# A nanobody against the helix-and-loop surface of TrmB

The binder covered a patch of the halobacterial sugar-specific transcriptional regulator TrmB, formed by a largely hydrophobic helical face and the end of a neighboring helix that runs into a loop bearing a glutamate. All structures and effects on binding described here came from computational prediction, and none from a laboratory test.

The target sequence: MQRPIQSNSPSGTGLSTMPADLESPRAKLVYLYLSTQGDASITDLQNGLEMKKLSLYSILGTLRERGLVDQDAERYRIA

The starting nanobody: QVQLQESGGGLVQAGGSLRLSCAASGRTLGVVTIGWFRQAPGKEREFVAAIHLILGETKYVDSVKGRFTISRDNSKNTVYLEMNSLKPEDTAVYYCGARRFGIFLSPAPEKYAYWGQGTQVTVSS

Here is the predicted structure of the unmutated complex.
Amino acid sequence: MQRPIQSNSPSGTGLSTMPADLESPRAKLVYLYLSTQGDASITDLQNGLEMKKLSLYSILGTLRERGLVDQDAERYRIA
Amino acid sequence: QVQLQESGGGLVQAGGSLRLSCAASGRTLGVVTIGWFRQAPGKEREFVAAIHLILGETKYVDSVKGRFTISRDNSKNTVYLEMNSLKPEDTAVYYCGARRFGIFLSPAPEKYAYWGQGTQVTVSS
């Protein structure tokens, strides 16, 4: 899979990967986990965050839709 | 990998106030909970207050509710415990603990992986 090299966004230096307009605190926590722990399975996220799988799938779906997270097979990572 | 250092303890008269600081350094990404605990001589370490740095939620033990306030400095890795209307029974060594990830604020000390060395608070009558 090919994707563009990450570069500075219009507003940032490339140090911040968490979008300022991410409204859900739980989504922020999922994003933070992936950004600090690397790619993770749904089970890793469930155990690390103590969140239900159904909630995680919903959040990850939204993050994928926004292009913030990629899924490769059973693993999720920051895009 | 996370270092925590408490400061701000001291001797104060009953009814007085103190502000404790918990400064975090090292590999602090992923630390989402800071909790304050205290231990009086001959007693077990007890929960005082906690803050979730992502969710913004706080939790207090009933005996300090309305008197103590936990807060954070967004620009520094520092959490504060503002203690007002202090009583002799608040006398203890105060510790801050840190927890990586997790959605809940736990009062259980075993959930916290990193600890400071503690700061003494003594409240005289």
């Amino acid at each position: 899979m090919q994707r563009p090299i990450q570069s500075n966004s219009p507003s940032g230096t490339g140090l911040s990967t968490m979008p300022a307009d991410l409204e859900s605190p739980r989504a922020k926590l999922v994003y933070l986990y992936l950004s600090t722990q690397g790619d993770a399975s749904i089970t890793d996220l469930q155990n690390g965050l103590e969140m239900k799988k159904l909630s995680l799938y919903s959040i990850l779906g939204t993050l994928r839709e926004r292009g913030l997270v990629d899924q490769d097979a059973e693993r999720y990572r920051i895009a | 990998q996370v270092q925590l250092q408490e400061s701000g303890g001291g001797l104060v008269q009953a009814g007085g106030s103190l502000r404790l600081s918990c400064a975090a350094s090292g590999r602090t990404l992923g630390v989402v909970t800071i909790g304050w605990f205290r231990q009086a001589p001959g007693k077990e370490r007890e929960f005082v207050a906690a803050i979730h740095l992502i969710l913004g939620e706080t939790k207090y033990v009933d005996s300090v509710k309305g008197r103590f306030t936990i807060s954070r400095d967004n620009s520094k890795n520092t959490v504060y415990l503002e203690m007002n209307s202090l009583k002799p029974e608040d006398t203890a060594v105060y510790y801050c603990g840190a927890r990586r990830f997790g959605i809940f604020l736990s009062p259980a000390p075993e959930k916290y992986a990193y600890w400071g060395q503690g700061t003494q608070v003594t409240v005289s009558s």

Residues are numbered sequentially along each chain, without an antibody numbering scheme. Swaps always refer to the binder, and both chains have an L29. Each trial was built on and compared with the template, the best design up to that point, which was initially the starting nanobody.

## CDR3 and CDR2 on the helical face

Trial 1 was F101L, in CDR3, where the phenylalanine had packed against target L32, Y33, Q37 and L49. The swap was predicted to weaken binding. The variant had no reliable pose, so its contacts could not be read. Leucine is hydrophobic but smaller, and it may have been unable to cover the surface spanned by the flat ring.

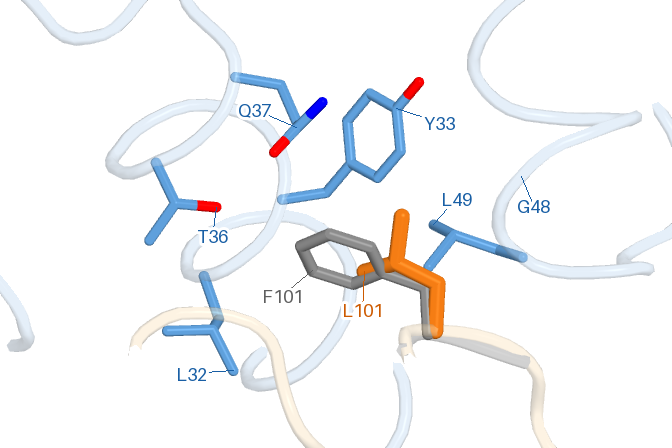
F101L laid onto the earlier design's pose near target L32, Y33, Q37 and L49, with the old side chain gray, the new one orange and target residues blue. Each close-up shows one of several predicted models, with close polar atoms joined by dashes; only those that persist from model to model count as bonds in the text.

Trial 2, F101I, replaced the same ring with a side chain that branches next to the backbone. The modeling suggested that this loosened binding relative to the template. Again the placement was uncertain. With both aliphatic replacements faring poorly, hydrophobicity alone seemed insufficient here, and F101 stayed.

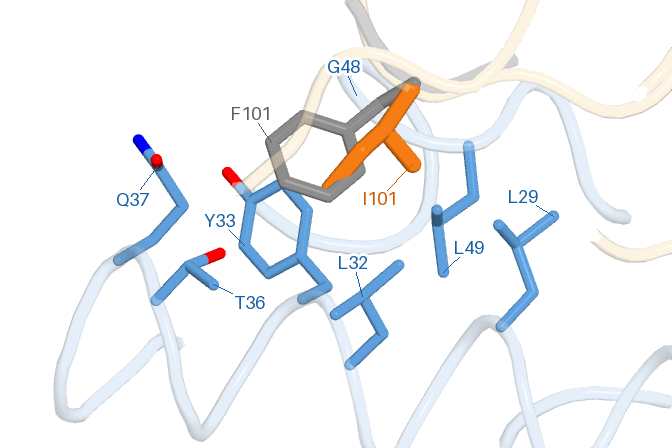
F101I laid onto the earlier design's pose, with target L32, Y33, Q37 and L49.

Trial 3 was I54L, in CDR2, where isoleucine had rested on target K28, L29 and L32. Predicted binding stayed about level. Leucine contacted target L15 and L29 instead, while binder H52 lost target L29 and binder G102 lost its backbone hydrogen bond to target G48. The rearranged packing apparently served about as well, and the template kept I54.

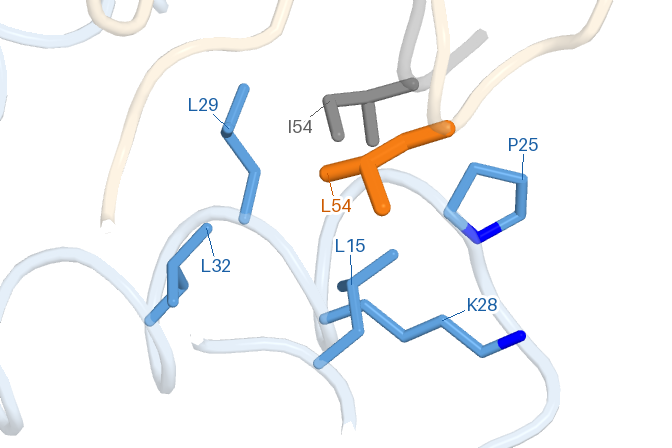
I54L with target L15, K28, L29 and L32.

## Around the glutamate loop

Trial 4 was G56D+I103A. G56, in CDR2, had no stable target contact, while I103, in CDR3, packed against target R26 and L29 and made a backbone hydrogen bond to target L49. The pair was likely an improvement in modeled binding, and it became the template.

D56 found no steady partner. A103 kept the backbone bond and packed against target M51 in place of R26 and L29. Binder L55 gained target R26, and binder F104 largely slipped off target E50. A smaller residue at 103 may have let the loop settle more comfortably, but neither swap was tested alone.

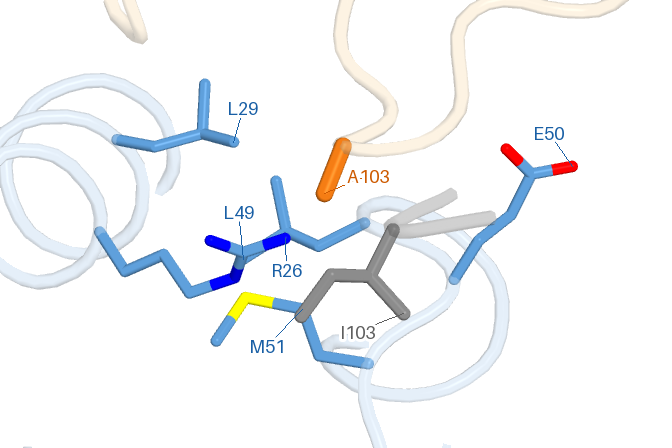
I103A with target R26, L29, L49 and M51.

Trial 5 was L29G+A103V. Binder L29, in CDR1, had leaned on target T36, and A103 had held target L49 and M51. The computed effect on binding was detrimental. G29 lost its contact. V103 kept alanine's partners and added target R26 and L29, and binder V32 also reached target L29. The extra packing did not rescue the pair, whose cost could have come from a more flexible CDR1, crowding at 103, or both.

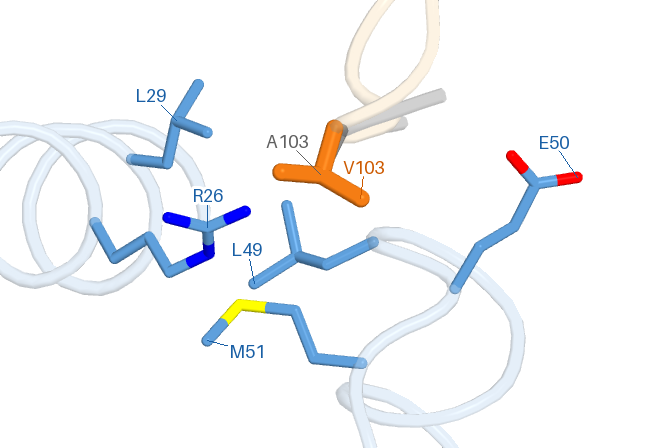
A103V with target R26, L29, L49 and M51.

Trial 6 was F104I, at a CDR3 phenylalanine that by then only grazed target E50. Against the template, the variant won on predicted affinity and was carried forward. Isoleucine packed against E50, suggesting that a compact branched side chain fitted along the glutamate's nonpolar stem better than the ring had.

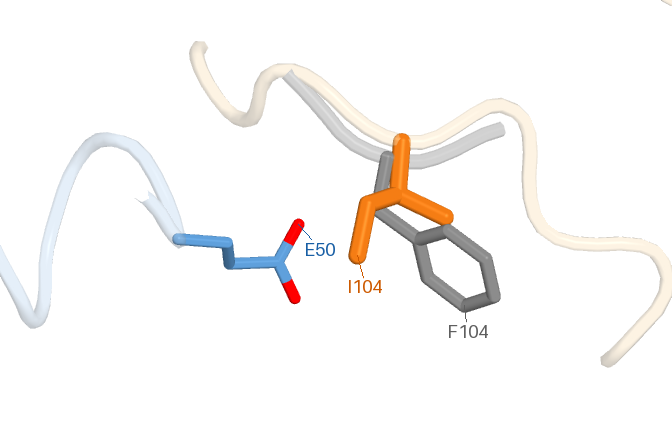
F104I beside target E50.

Trial 7 was L29T, replacing the CDR1 leucine that lay against target T36. It had no clear effect on predicted binding. Threonine kept the contact despite being smaller and more polar, so this spot did not appear to need a large hydrophobic residue. The template retained leucine.

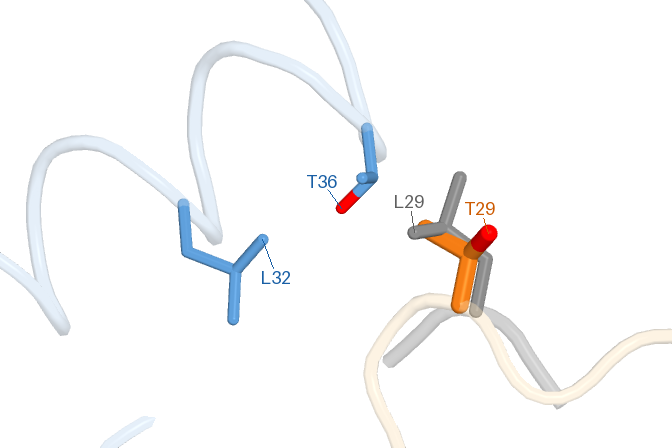
L29T with target L32 and T36.

Trial 8 was G102S, at the CDR3 glycine whose backbone had hydrogen-bonded to that of target G48. The modeled complex suggested that the swap greatly tightened binding, and this variant became the template.

S102 formed a hydrogen bond to target E50 in place of the G48 bond. Binder F101 gained target T36 and gave up L49, and binder A103 firmed up its packing on target M51. A serine hydroxyl is a good donor for a carboxylate, and replacing glycine also restricts the backbone. Either could have helped seat CDR3.

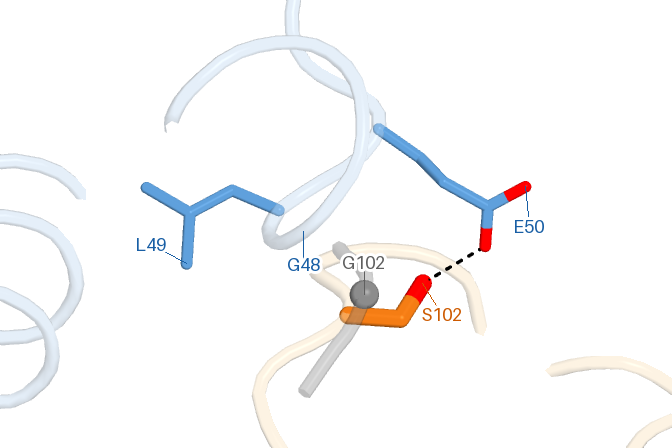
G102S with target G48, L49 and E50.

## CDR1 and its contact with the helix

Trial 9 was L29Y+I54M. Binder L29 had touched target T36, and I54 had packed against target K28, L29 and L32. With these swaps, predicted binding dropped. Y29 only brushed T36, whereas M54 kept isoleucine's partners. Tyrosine may have fitted poorly, or flexible methionine may have cost more to hold in place, but the contacts did not settle which.

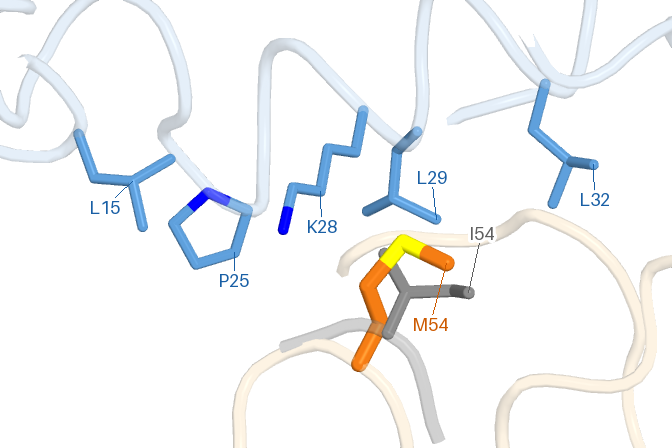
I54M with target K28, L29 and L32.

Trial 10 was L29Y+R99E, changing the leucine on target T36 and the CDR3 arginine that formed a salt bridge with target E50. In the prediction, the pair was likely a setback. Y29 again made only glancing contact, and E99 put a negative charge close to E50, although binder K111 picked up a salt bridge to that glutamate. Charge repulsion was a plausible cause, but tyrosine appeared in both this losing pair and the previous one, so R99E could not be blamed alone.

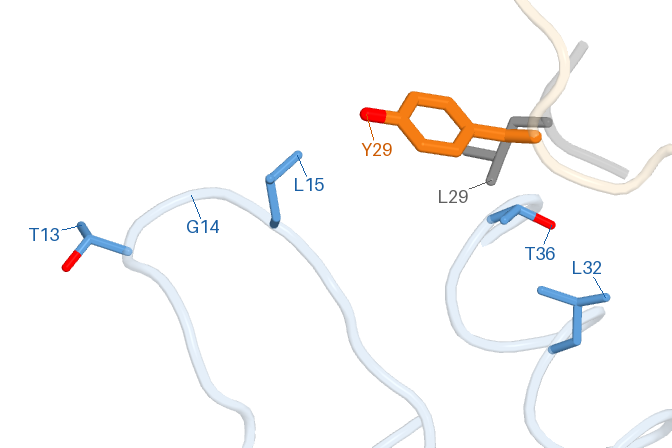
L29Y with target L15, L32 and T36.

Trial 11 was L29Q, a single swap of the leucine resting on target T36. Its computed effect on binding was neutral, and it was not kept. Glutamine scarcely reached T36, which suggested that close packing there contributed little.

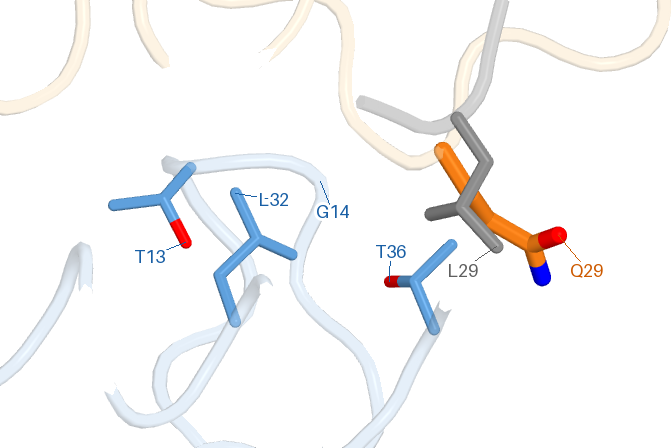
L29Q with target L32 and T36.

## The rim of the interface

Trial 12 was A108E, at a CDR3 alanine with no lasting target contact. The variant roughly tied with the template on predicted affinity and was set aside. Glutamate made no steady contact either, and its charge was probably too far from the target to matter.

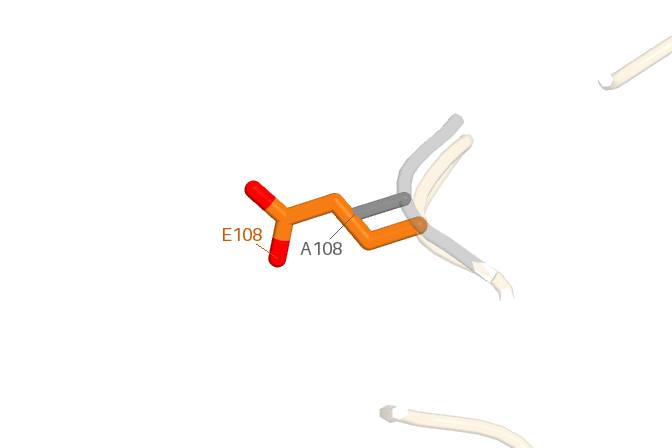
A108E, with no target residue near enough to be drawn.

Trial 13 was L55W, in CDR2, where leucine had packed against target P25 and R26. The swap was predicted to weaken binding. Tryptophan kept both partners and reached target L29, while binder H52 lost that same leucine and binder F101 regained target L32. The bulky indole may have displaced H52 and disturbed a fit that its own added contact could not make up for.

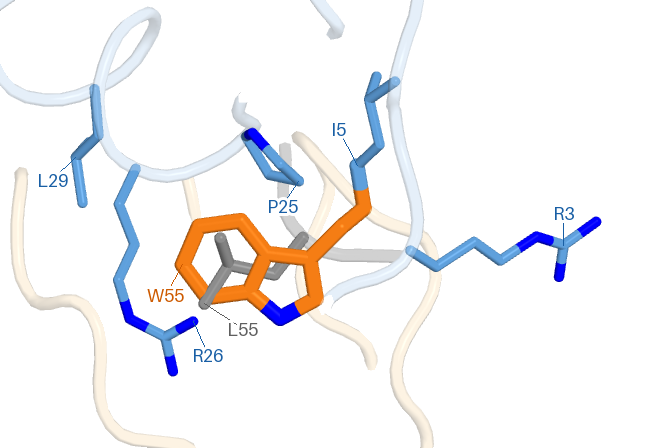
L55W with target P25, R26 and L29, showing the old binder laid onto the new pose.

Trial 14 was R100Q, at a CDR3 arginine that just skimmed target Q37. The modeled complex suggested no real change in binding. Glutamine had no persistent contact, so neither the marginal touch nor the positive charge seemed important. R100 remained in the template.

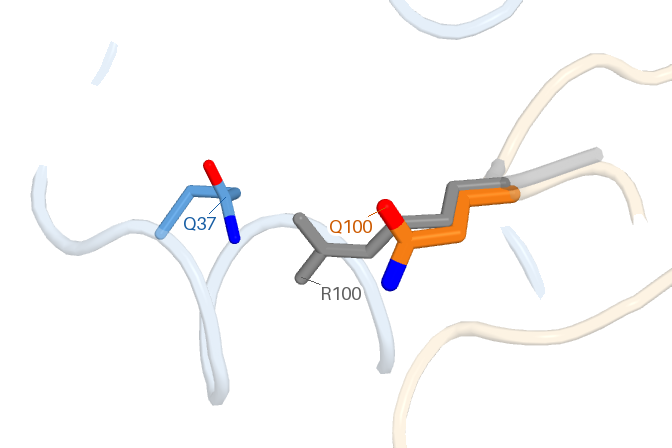
R100Q near target Q37.

Trial 15 was L105I, at a CDR3 leucine without a stable partner on the target. Predicted binding stayed about level. Isoleucine likewise stayed off the target, as might be expected of so conservative a swap, and a new contact between binder L29 and target L32 brought no evident benefit. The template was unchanged.

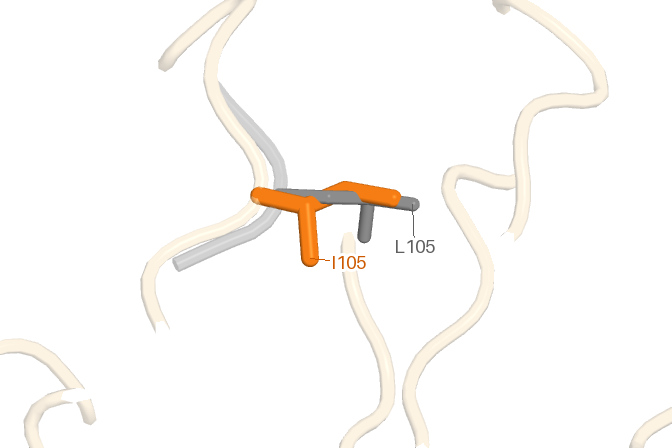
L105I, with no target residue close enough to be drawn.

## The CDR3 segment between helix and loop

Trial 16 was F101V+S102D. F101 had packed against target Y33, T36 and Q37, and S102 had hydrogen-bonded to target E50. The pair was likely a major setback for modeled binding. No dependable pose emerged. Valine removed the ring, as the earlier aliphatic swaps had, and aspartate would have replaced a hydrogen-bond donor with a negative charge beside E50. Both were plausible costs, and their shares were unknown.

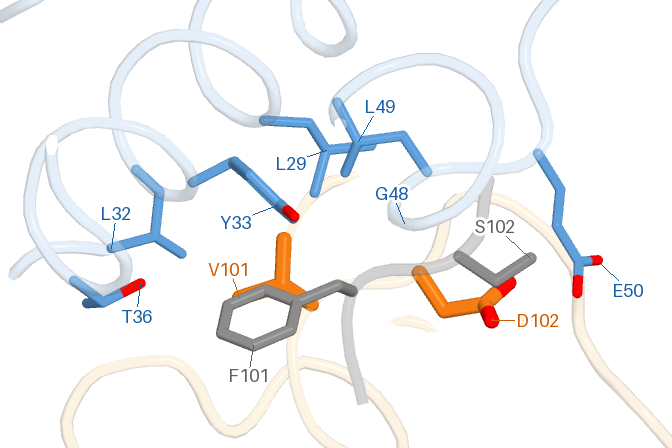
F101V+S102D with target Y33, T36, L49 and E50.

Trial 17 was F101Y+S102G, again changing the ring on target Y33, T36 and Q37 and the serine bonded to target E50. The computed effect on binding was strongly detrimental. Y101 packed against target L32, Y33 and Q37 and hydrogen-bonded to T36 and Q37. G102 returned to the backbone bond with target G48, and binder A103 lost target M51. Undoing G102S could by itself have explained the loss. Tyrosine's own effect remained unresolved, but its new hydrogen bonds did not compensate.

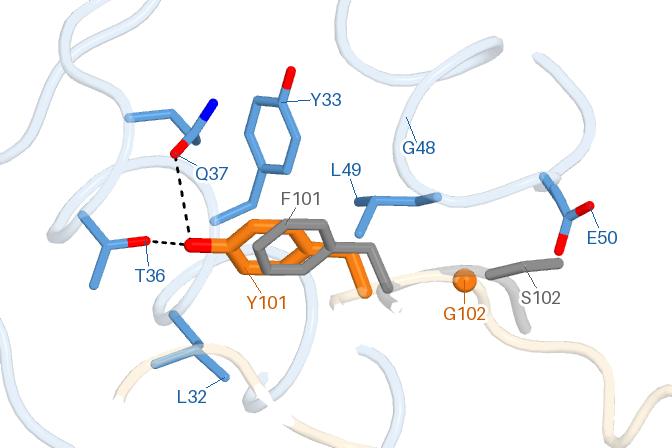
F101Y+S102G with target Y33, T36, Q37, G48 and E50.

Trial 18 was L29P+A103G. Binder L29 had rested on target T36, while A103 had packed against target M51 and bonded to the backbone of target L49. The variant about tied on predicted affinity and was not adopted. P29 touched T36 only lightly. G103 kept the backbone bond without the M51 packing, and binder E57 gained a salt bridge to target R26. The backbone bond may have mattered more than alanine's methyl group, although offsetting effects were possible.

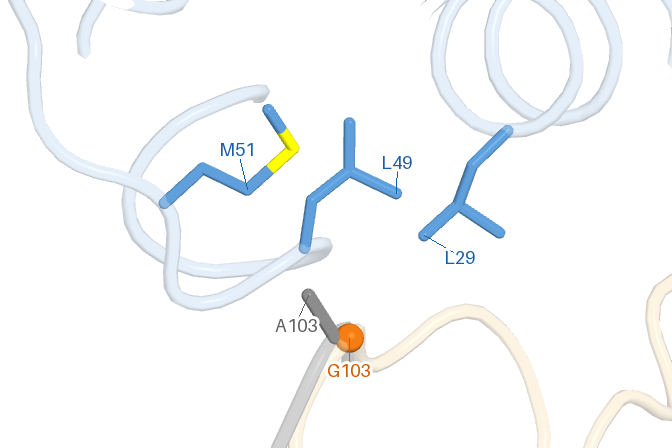
A103G with target L29, L49 and M51.

## The complete interface

The best design was the template from trial 8, carrying G56D+G102S+I103A+F104I. It was predicted to bind far better than the starting nanobody, and its interface was modeled with confidence.

Its sequence: QVQLQESGGGLVQAGGSLRLSCAASGRTLGVVTIGWFRQAPGKEREFVAAIHLILDETKYVDSVKGRFTISRDNSKNTVYLEMNSLKPEDTAVYYCGARRFSAILSPAPEKYAYWGQGTQVTVSS

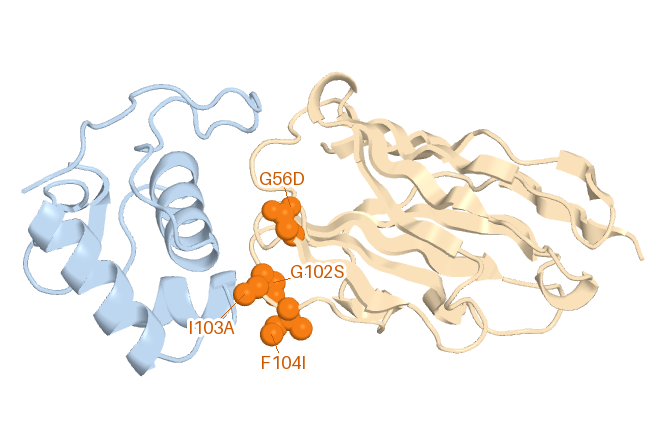
The whole final complex, with the target pale blue, the binder pale orange and the side chains that differ from the start as orange spheres.

The predictions favored a CDR3 that joined the helical face to the loop around target E50. That meant an aromatic ring at binder 101 against target Y33, T36 and Q37, with phenylalanine the supported choice. It also meant serine at 102 hydrogen-bonding to E50, the largest computed gain, and isoleucine at 104 packing against the same glutamate. Arginine at 99 supplied a complementary charge. A small residue at 103, with its backbone bonded to target L49, appeared suitable, although that position was only ever changed in pairs.

In CDR2, the predictions favored medium-sized aliphatic side chains: isoleucine or leucine at 54 and leucine at 55, covering the target helix from P25 to L32, with binder H52 resting on target L29. Binder position 29 tolerated threonine and glutamine, and 100, 105 and 108 were indifferent to the swaps tried.

The predictions argued against aliphatic residues at 101 and tryptophan at 55. On the less direct evidence of paired swaps, they also disfavored a return to glycine at 102, acidic residues at 99 or 102 beside target E50, and tyrosine at binder 29. Added contacts alone were a poor guide, since several variants gained them and still lost predicted affinity.